# Designing a minibinder against a bacterial PIG-L family deacetylase

How does a small protein hold on to a surface of arginines, small polar side chains and exposed backbone? Water already suits such groups, so a binder that covers them must offer something in return. This site on a bacterial PIG-L family deacetylase poses that problem to a 67-residue minibinder. All structures and binding outcomes here are computed, and none has been measured.

Target sequence: MFMQNTRKIFLSPHLDDAVYSCGGIIHELIAQGSSVQVWSIFTADPPEGSLSPFAQSLHARWKEKANPSWIRREEDRHALDFLGGTYRHLSYPDCIYRRNAQTNEPIIKKDDDLFSDDYVVENELVLNLVRELKSRLPSKADIICPLGMGGHIDHRVTRLAAEQIGRSLWFYADYPYAAKDPSKVNAFLPDNAEPEVQEFSAAGVDAWLKAIACYPSQISSFWASVDEMDKAVREYASLPISRTLWLKKIN

Starting binder: MIKKYEFEFVKTIDGKEVVIWVDVLDYGSGIYEVEVEVNSKEERKGYEFSAEFNGETKSVTLFIEKR

This is the structural model for those sequences.
């Protein structure tokens, strides 16, 4: 038996990531009597003042009448309410709004930068996140964070901070990236990580799909239709990686 | 520095044991963040859970109300 606490806290880089990656697991944990809370990190409203050219181009593509972050925060609330969990939204700015502390240049100037191997770790951001997680995470809870599959900068920052809080961690594979090449999971696992399968039922898959559907603002970013989302997620749910969490114990 | 206080209550509600956690973050200068969590959503249905923190005594009062 690996997970030992009734409280489970999933760290989600963005508003959707933990549900997209782990909705079946979350449903099953709640059905077994666990308290599940999803902490989404990068949820802040866009900053006041001028946006970078790249951020402006994204906002134009979204055609938002209201704050995109506010809409996504409401969608996250509905998804967790449906699953029977709870949530917390930390107010860190998305990488598309962040700037280098010394040069004031945007860290993201184009789509490829979101996943760049040349990303320079934002030490002050990581330090601030580590401090907040250490102070706010309950002492008796299982902490589940992303592996960072796909290489998205905000997923990497989330994992990097989680690894510095001085606690044993569970890891989840990042969907949809994990579905593209599941064998790559081995390159992301911490040394001596121990797998645990979190079986979920057909009802769990149905709940997972309904929870994903609570994020309508995000569905078109990943799938052409709800029907295509349904098919893709059911296919991913058939893979062992979709139901595996990995434990890295602290020594 | 932020101080944290963690409280756990075990209550019997409708014949079932319910575990309630209250987490308090003390930001200083009388500013507190209080969060209440319950171990099962089914036990939470029909009830509201809230808490107040007394910064002088470092104690929590838990409120459970049937809706």
């Amino acid at each position: 038996m690996f997970m030992q606490n009734t409280r489970k806290i999933f760290l989600s880089p963005h508003l959707d990531d933990a549900v997209y990656s782990c909705g079946g697991i979350i449903h099953e944990l709640i059905a077994q009597g666990s308290s599940v809370q999803v902490w989404s990190i990068f949820t802040a409203d866009p900053p006041e003042g001028s946006l970078s050219p790249f951020a402006q181009s994204l906002h134009a593509r979204w055609k938002e009448k209201a704050n995109p972050s506010w809409i996504r925060r409401e969608e996250d609330r509905h998804a967790l309410d449906f699953l029977g969990g709870t949530y917390r939204h930390l107010s860190y700015p998305d990488c598309i709004y962040r700037r280098n502390a010394q040069t004031n240049e945007p860290i993201i100037k184009k789509d490829d930068d979101l996943f760049s191997d040349d990303y320079v770790v934002e030490n002050e951001l990581v330090l601030n996140l580590v401090r907040e997680l250490k102070s706010r995470l309950p002492s008796k809870a299982d902490i589940i964070c992303p592996l960072g599959m796909g290489g998205h900068i905000d997923h990497r920052v989330t994992r990097l901070a989680a690894e510095q809080i001085g606690r044993s961690l569970w890891f989840y594979a990042d969907y949809p990236y994990a579905a593209k090449d599941p064998s790559k999971v081995n390159a992301f696992l911490p040394d001596n990580a121990e797998p645990e399968v979190q079986e979920f039922s057909a009802a769990g898959v149905d709940a997972w799909l309904k929870a994903i559907a609570c994020y309508p603002s995000q569905i078109s970013s990943f799938w052409a239709s709800v029907d295509e989302m349904d098919k893709a997620v059911r296919e991913y749910a058939s893979l062992p990686i979709s139901r595996t969490l990995w434990l890295k114990k602290i020594n | 520095m932020i101080k944290k206080y963690e409280f756990e209550f075990v209550k019997t509600i409708d014949g079932k044991e319910v575990v309630i956690w209250v987490d308090v973050l003390d930001y200083g200068s009388g500013i507190y963040e209080v969060e209440v969590e319950v171990n099962s959503k089914e036990e939470r249905k029909g009830y509201e859970f809230s808490a107040e923190f007394n910064g002088e005594t470092k104690s929590v009062t838990l409120f459970i109300e049937k809706r």

Each variant makes one change to the parent, the best design so far. Residues belong to the binder unless marked as the target's.

## The strands facing the target

E6, on strand 1, rests against target P138 and S139 and hydrogen-bonds to that serine's backbone and side chain. In predicted binding, is E6→I an improvement or a regression?

Prediction: A regression, so E6 stays. The variant cannot be placed reliably on the target, perhaps because isoleucine's side chain forms no hydrogen bonds.

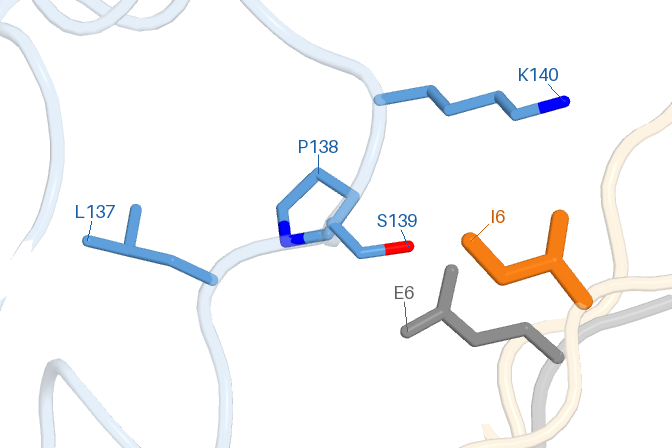
E6→I near target L137, P138, S139 and K140, with the old side chain gray, the new one orange and target residues blue. Each close-up shows one of several predicted models, with close polar atoms joined by dashes; some don't hold up in repeat predictions, and the text doesn't count them.

E35, on strand 3, forms a salt bridge with target R88. How should the E35→L variant bind compared with the parent?

Prediction: About as well, and the parent is kept. Leucine lies against target R88, while K41 gains a salt bridge to target D81, which may offset the lost charge pair.

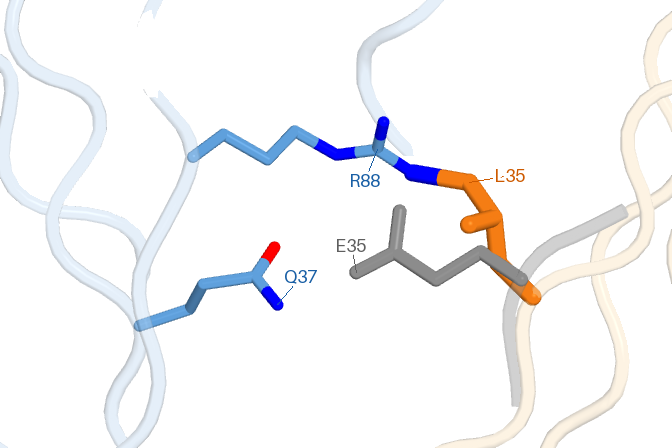
E35→L beside target Q37 and R88.

Y27, on strand 2, has no lasting contact with the target. Could Y27→F cost the binder some of its modelled grip?

Prediction: No, the grip tightens, and F27 is carried forward. The ring, now without its hydroxyl, only grazes target R136, too little to explain the gain.

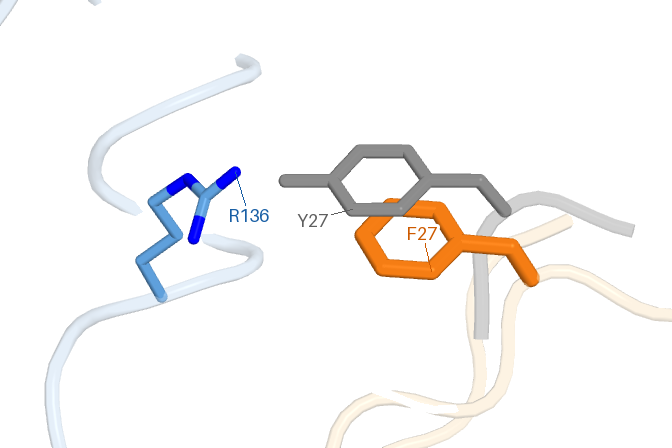
Y27→F beside target R136.

W21, also on strand 2, lies against target T6, R7 and S35. True or false: W21→Y is expected to outperform the parent.

Prediction: False, it underperforms, and W21 remains. Tyrosine hydrogen-bonds to target T6 and still meets target R7, but contact with target S35 passes to N39. K41 and R44 also lose hydrogen bonds to the target's backbone. The broader tryptophan ring may seat the binder better.

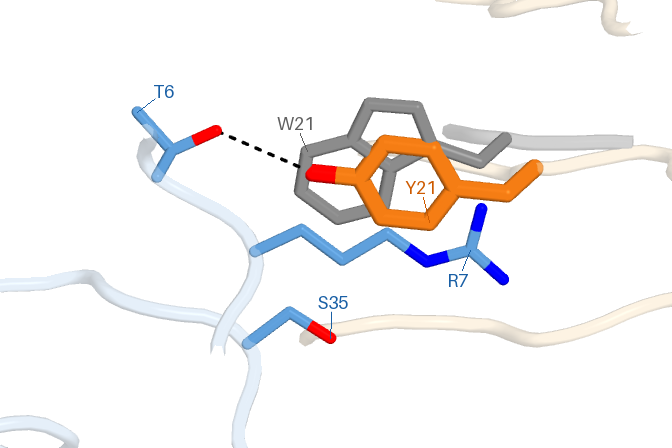
W21→Y among target T6, R7 and S35.

## The helix and strand 3

K41, in the helix, touches target G84 and hydrogen-bonds to the backbone of target F82. Is K41→A a step forward or back in computed binding?

Prediction: A step forward, and A41 joins the parent. Alanine keeps only the contact with target G84. Possibly the hydrogen bond does not repay the cost of restraining a long, charged lysine, and alanine also suits helices.

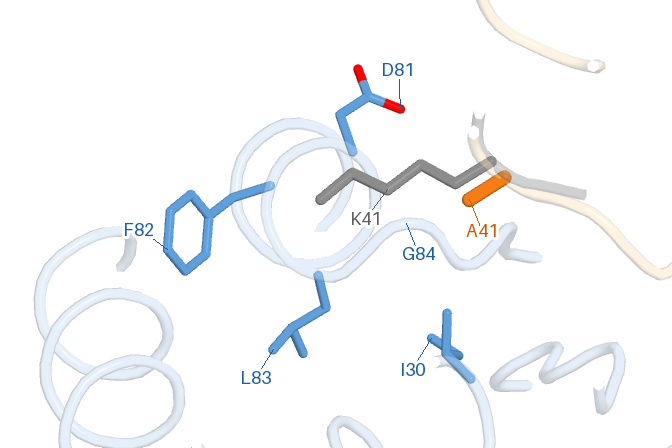
K41→A near target I30, D81, F82, L83 and G84.

E37, on strand 3, touches and hydrogen-bonds to target S35. How does modelled binding of E37→D compare with the parent's?

Prediction: It is tighter, so D37 is adopted. Aspartate nestles against target R7, forms a salt bridge with it, and hydrogen-bonds to target S35 and Q37. Being one carbon shorter seems to put the carboxylate within reach of all these partners.

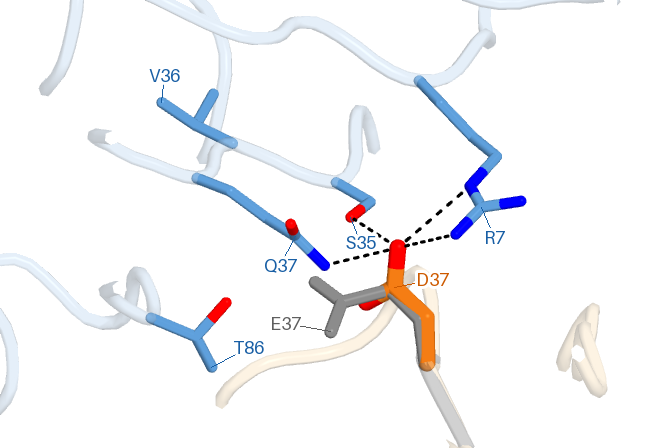
E37→D among target R7, S35, V36, Q37 and T86.

## Around the rim

I31, on strand 3, makes no persistent target contact. Might the polar replacement I31→N loosen the predicted grip?

Prediction: No, it stays about the same, and I31 is retained. Asparagine does not engage the target either, which probably accounts for the tie.

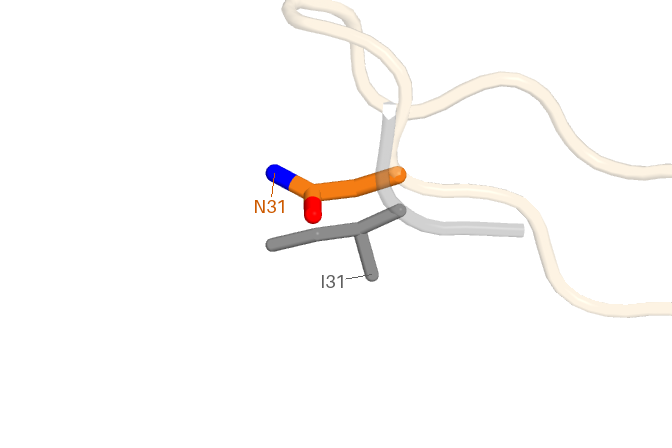
I31→N, with no target residue near enough to draw.

I2, in a loop at the start of the chain, leans on target S135. True or false: I2→V should bind better than the parent.

Prediction: False, the two roughly tie, leaving the parent unchanged. Valine makes the same contact, so isoleucine's extra carbon appears dispensable.

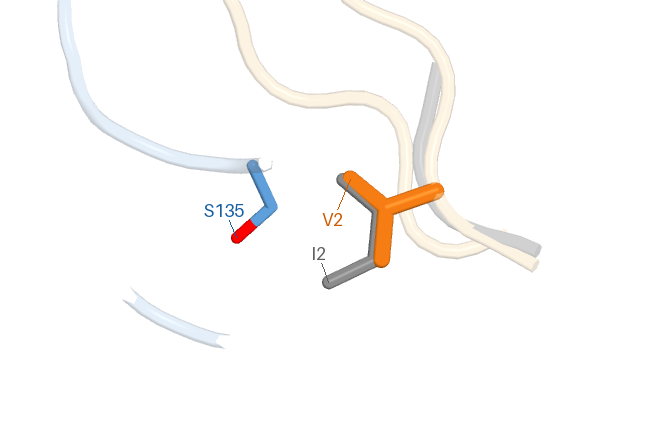
I2→V beside target S135.

R44, in the helix, hydrogen-bonds to the backbone of target G84 and lies against target T86. Does R44→E improve or worsen predicted binding?

Prediction: It worsens it greatly, so R44 stays. Glutamate scarcely reaches target T86, D37 loses its packing against target R7, and N39 loses its hydrogen bond to the backbone of target G33. Arginine can donate a hydrogen bond to a backbone carbonyl and glutamate cannot, which may unseat this region.

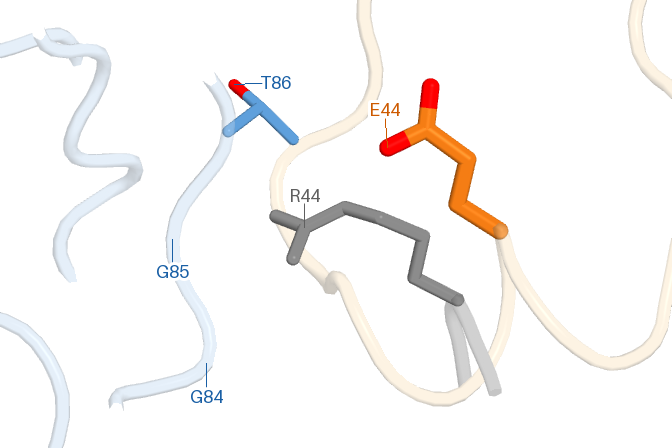
R44→E near target G84, G85 and T86.

## The sheet and the target's arginines

E35 still pairs with target R88. How is E35→A expected to bind relative to the parent?

Prediction: Much as the parent does, and E35 is kept. Alanine only brushes target R88, but E33 gains a salt bridge to that arginine, and K4 settles against target S135. The neighboring acid plausibly covers for the missing one.

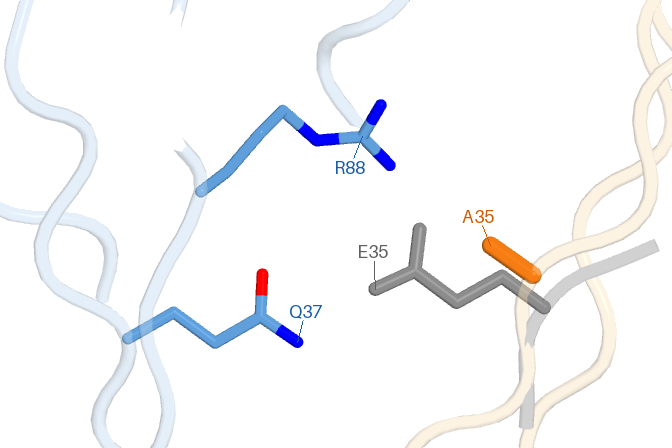
E35→A beside target Q37 and R88.

D23, on strand 2, forms a salt bridge with target R7. Could D23→K weaken the binder's computed hold?

Prediction: Yes, severely, and D23 remains. No dependable bound arrangement emerges. The likely cause is that a positive charge now faces the arginine, turning attraction into repulsion.

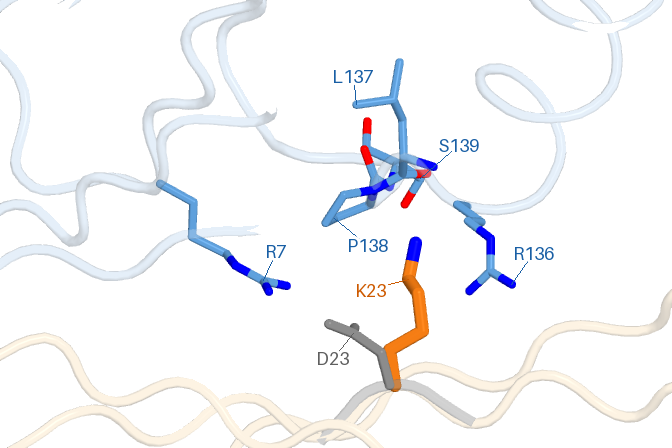
D23→K, laid onto the parent's pose, near target R7, R136, L137, P138 and S139.

D37 pairs with target R7 and hydrogen-bonds to target S35 and Q37. True or false: D37→S would beat the parent in predicted binding.

Prediction: False, it falls far short, so D37 stays. Serine makes only glancing contact with those residues, and K4 loses its hydrogen bond to the backbone of target S135. New links from E33 to target R88 and from E35 to target Q37 do not rescue it. A short, neutral side chain apparently cannot replace the carboxylate.

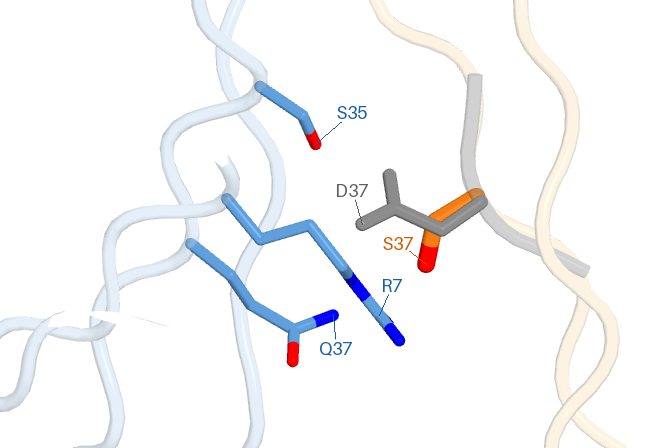
D37→S among target R7, S35 and Q37.

V38, next along strand 3, lightly touches target S35. In modelled binding, is V38→W a gain or a loss?

Prediction: A loss, and V38 is retained. Tryptophan also just skims target S35, while D37 loses its packing on target R7, N39 its bond to target G33, and A41 its contact with target G84. The added bulk probably shifts its neighbors.

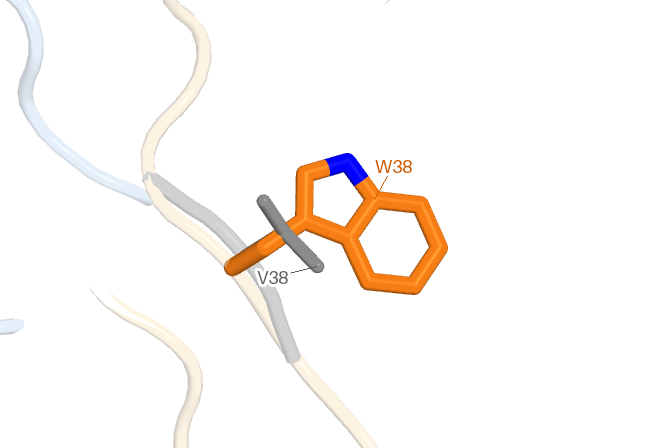
V38→W, with no target residue close enough to show.

Return to D23 and its salt bridge with target R7. How should D23→R bind compared with the parent?

Prediction: Far more weakly, so the parent stands. Arginine hydrogen-bonds to the backbone of target R136 but sits near the positive charges of target R88 and R136. Although E33 and E35 gain contacts, D37 loses its packing on target R7 and its bond to target Q37, and N39 releases target G33. As with lysine, reversing the charge is the likely problem.

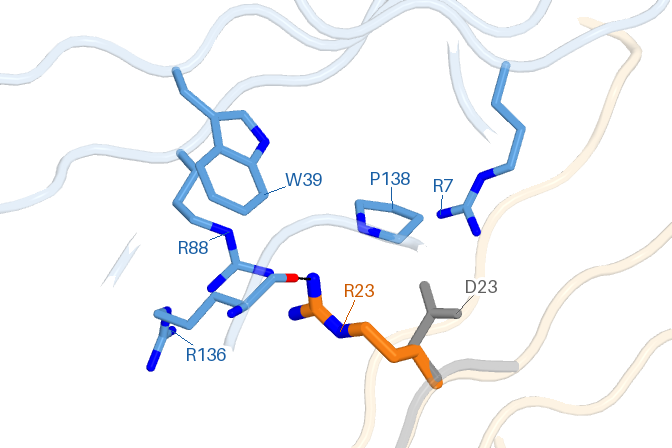
D23→R near target R7, W39, R88, R136 and P138.

## The glutamates of strands 1 and 3

E6 lies against target P138 and S139, hydrogen-bonding to the latter. Could E6→A cost some predicted grip?

Prediction: Yes, a great deal, and E6 is kept. Alanine has no stable target contact, and K4 trades its hydrogen bond to the backbone of target S135 for simple packing. Together with the isoleucine result, this suggests that glutamate's reach and hydrogen bonds anchor the strand.

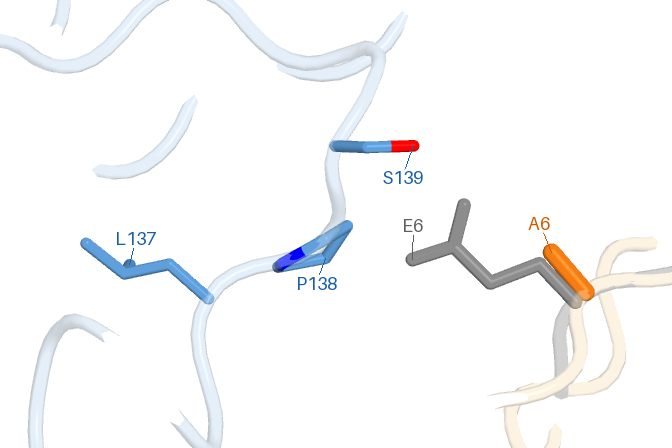
E6→A near target L137, P138, S139 and K140.

E35 offers its carboxylate to target R88. True or false: shortening it with E35→D is expected to strengthen binding.

Prediction: False, the two are about level, and E35 stays. Aspartate preserves the salt bridge, and E33 also pairs with target R88. With leucine and alanine tying too, this position appears tolerant.

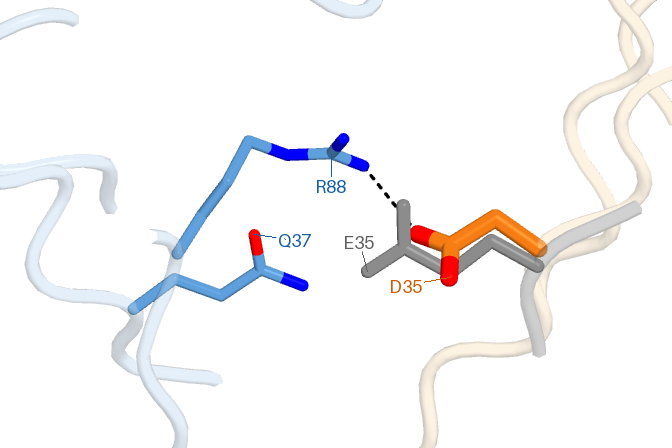
E35→D beside target Q37 and R88.

## The interface as a whole

The best design carries Y27→F, K41→A and E37→D. It is predicted to bind far better than the starting binder, and its interface is modelled with confidence.

Final binder: MIKKYEFEFVKTIDGKEVVIWVDVLDFGSGIYEVEVDVNSAEERKGYEFSAEFNGETKSVTLFIEKR

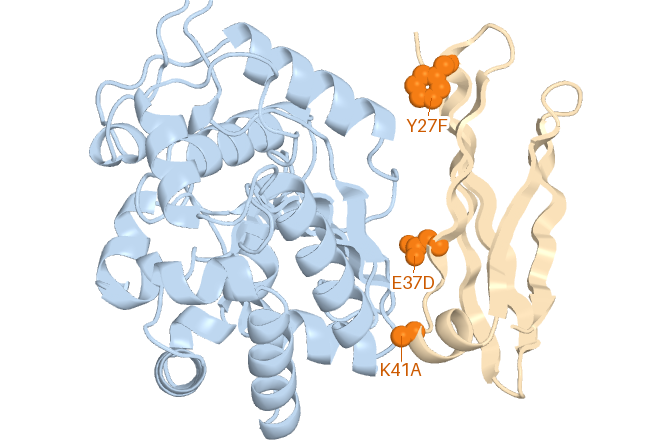
The final complex, with the target pale blue, the binder pale orange and side chains that differ from the start as orange spheres.

The predictions favor well-placed acids on the binder's sheet: D23 facing target R7, D37 linking target R7, S35 and Q37, and E6 hydrogen-bonding to target S139. Length appears to matter alongside charge, since aspartate outdoes glutamate at position 37. Around these acids, they favor a broad tryptophan ring at 21, arginine at 44 to bond with the target's backbone, and a small alanine at 41. Phenylalanine is preferred to tyrosine at 27, for reasons the contacts leave unclear.

Positions 2, 31 and 35 tolerate the changes tried, even the loss of a salt bridge at 35. The predictions argue against a positive charge at 23, glutamate at 44, tyrosine at 21, a bulky ring at 38, and removing the carboxylate at 6 or 37.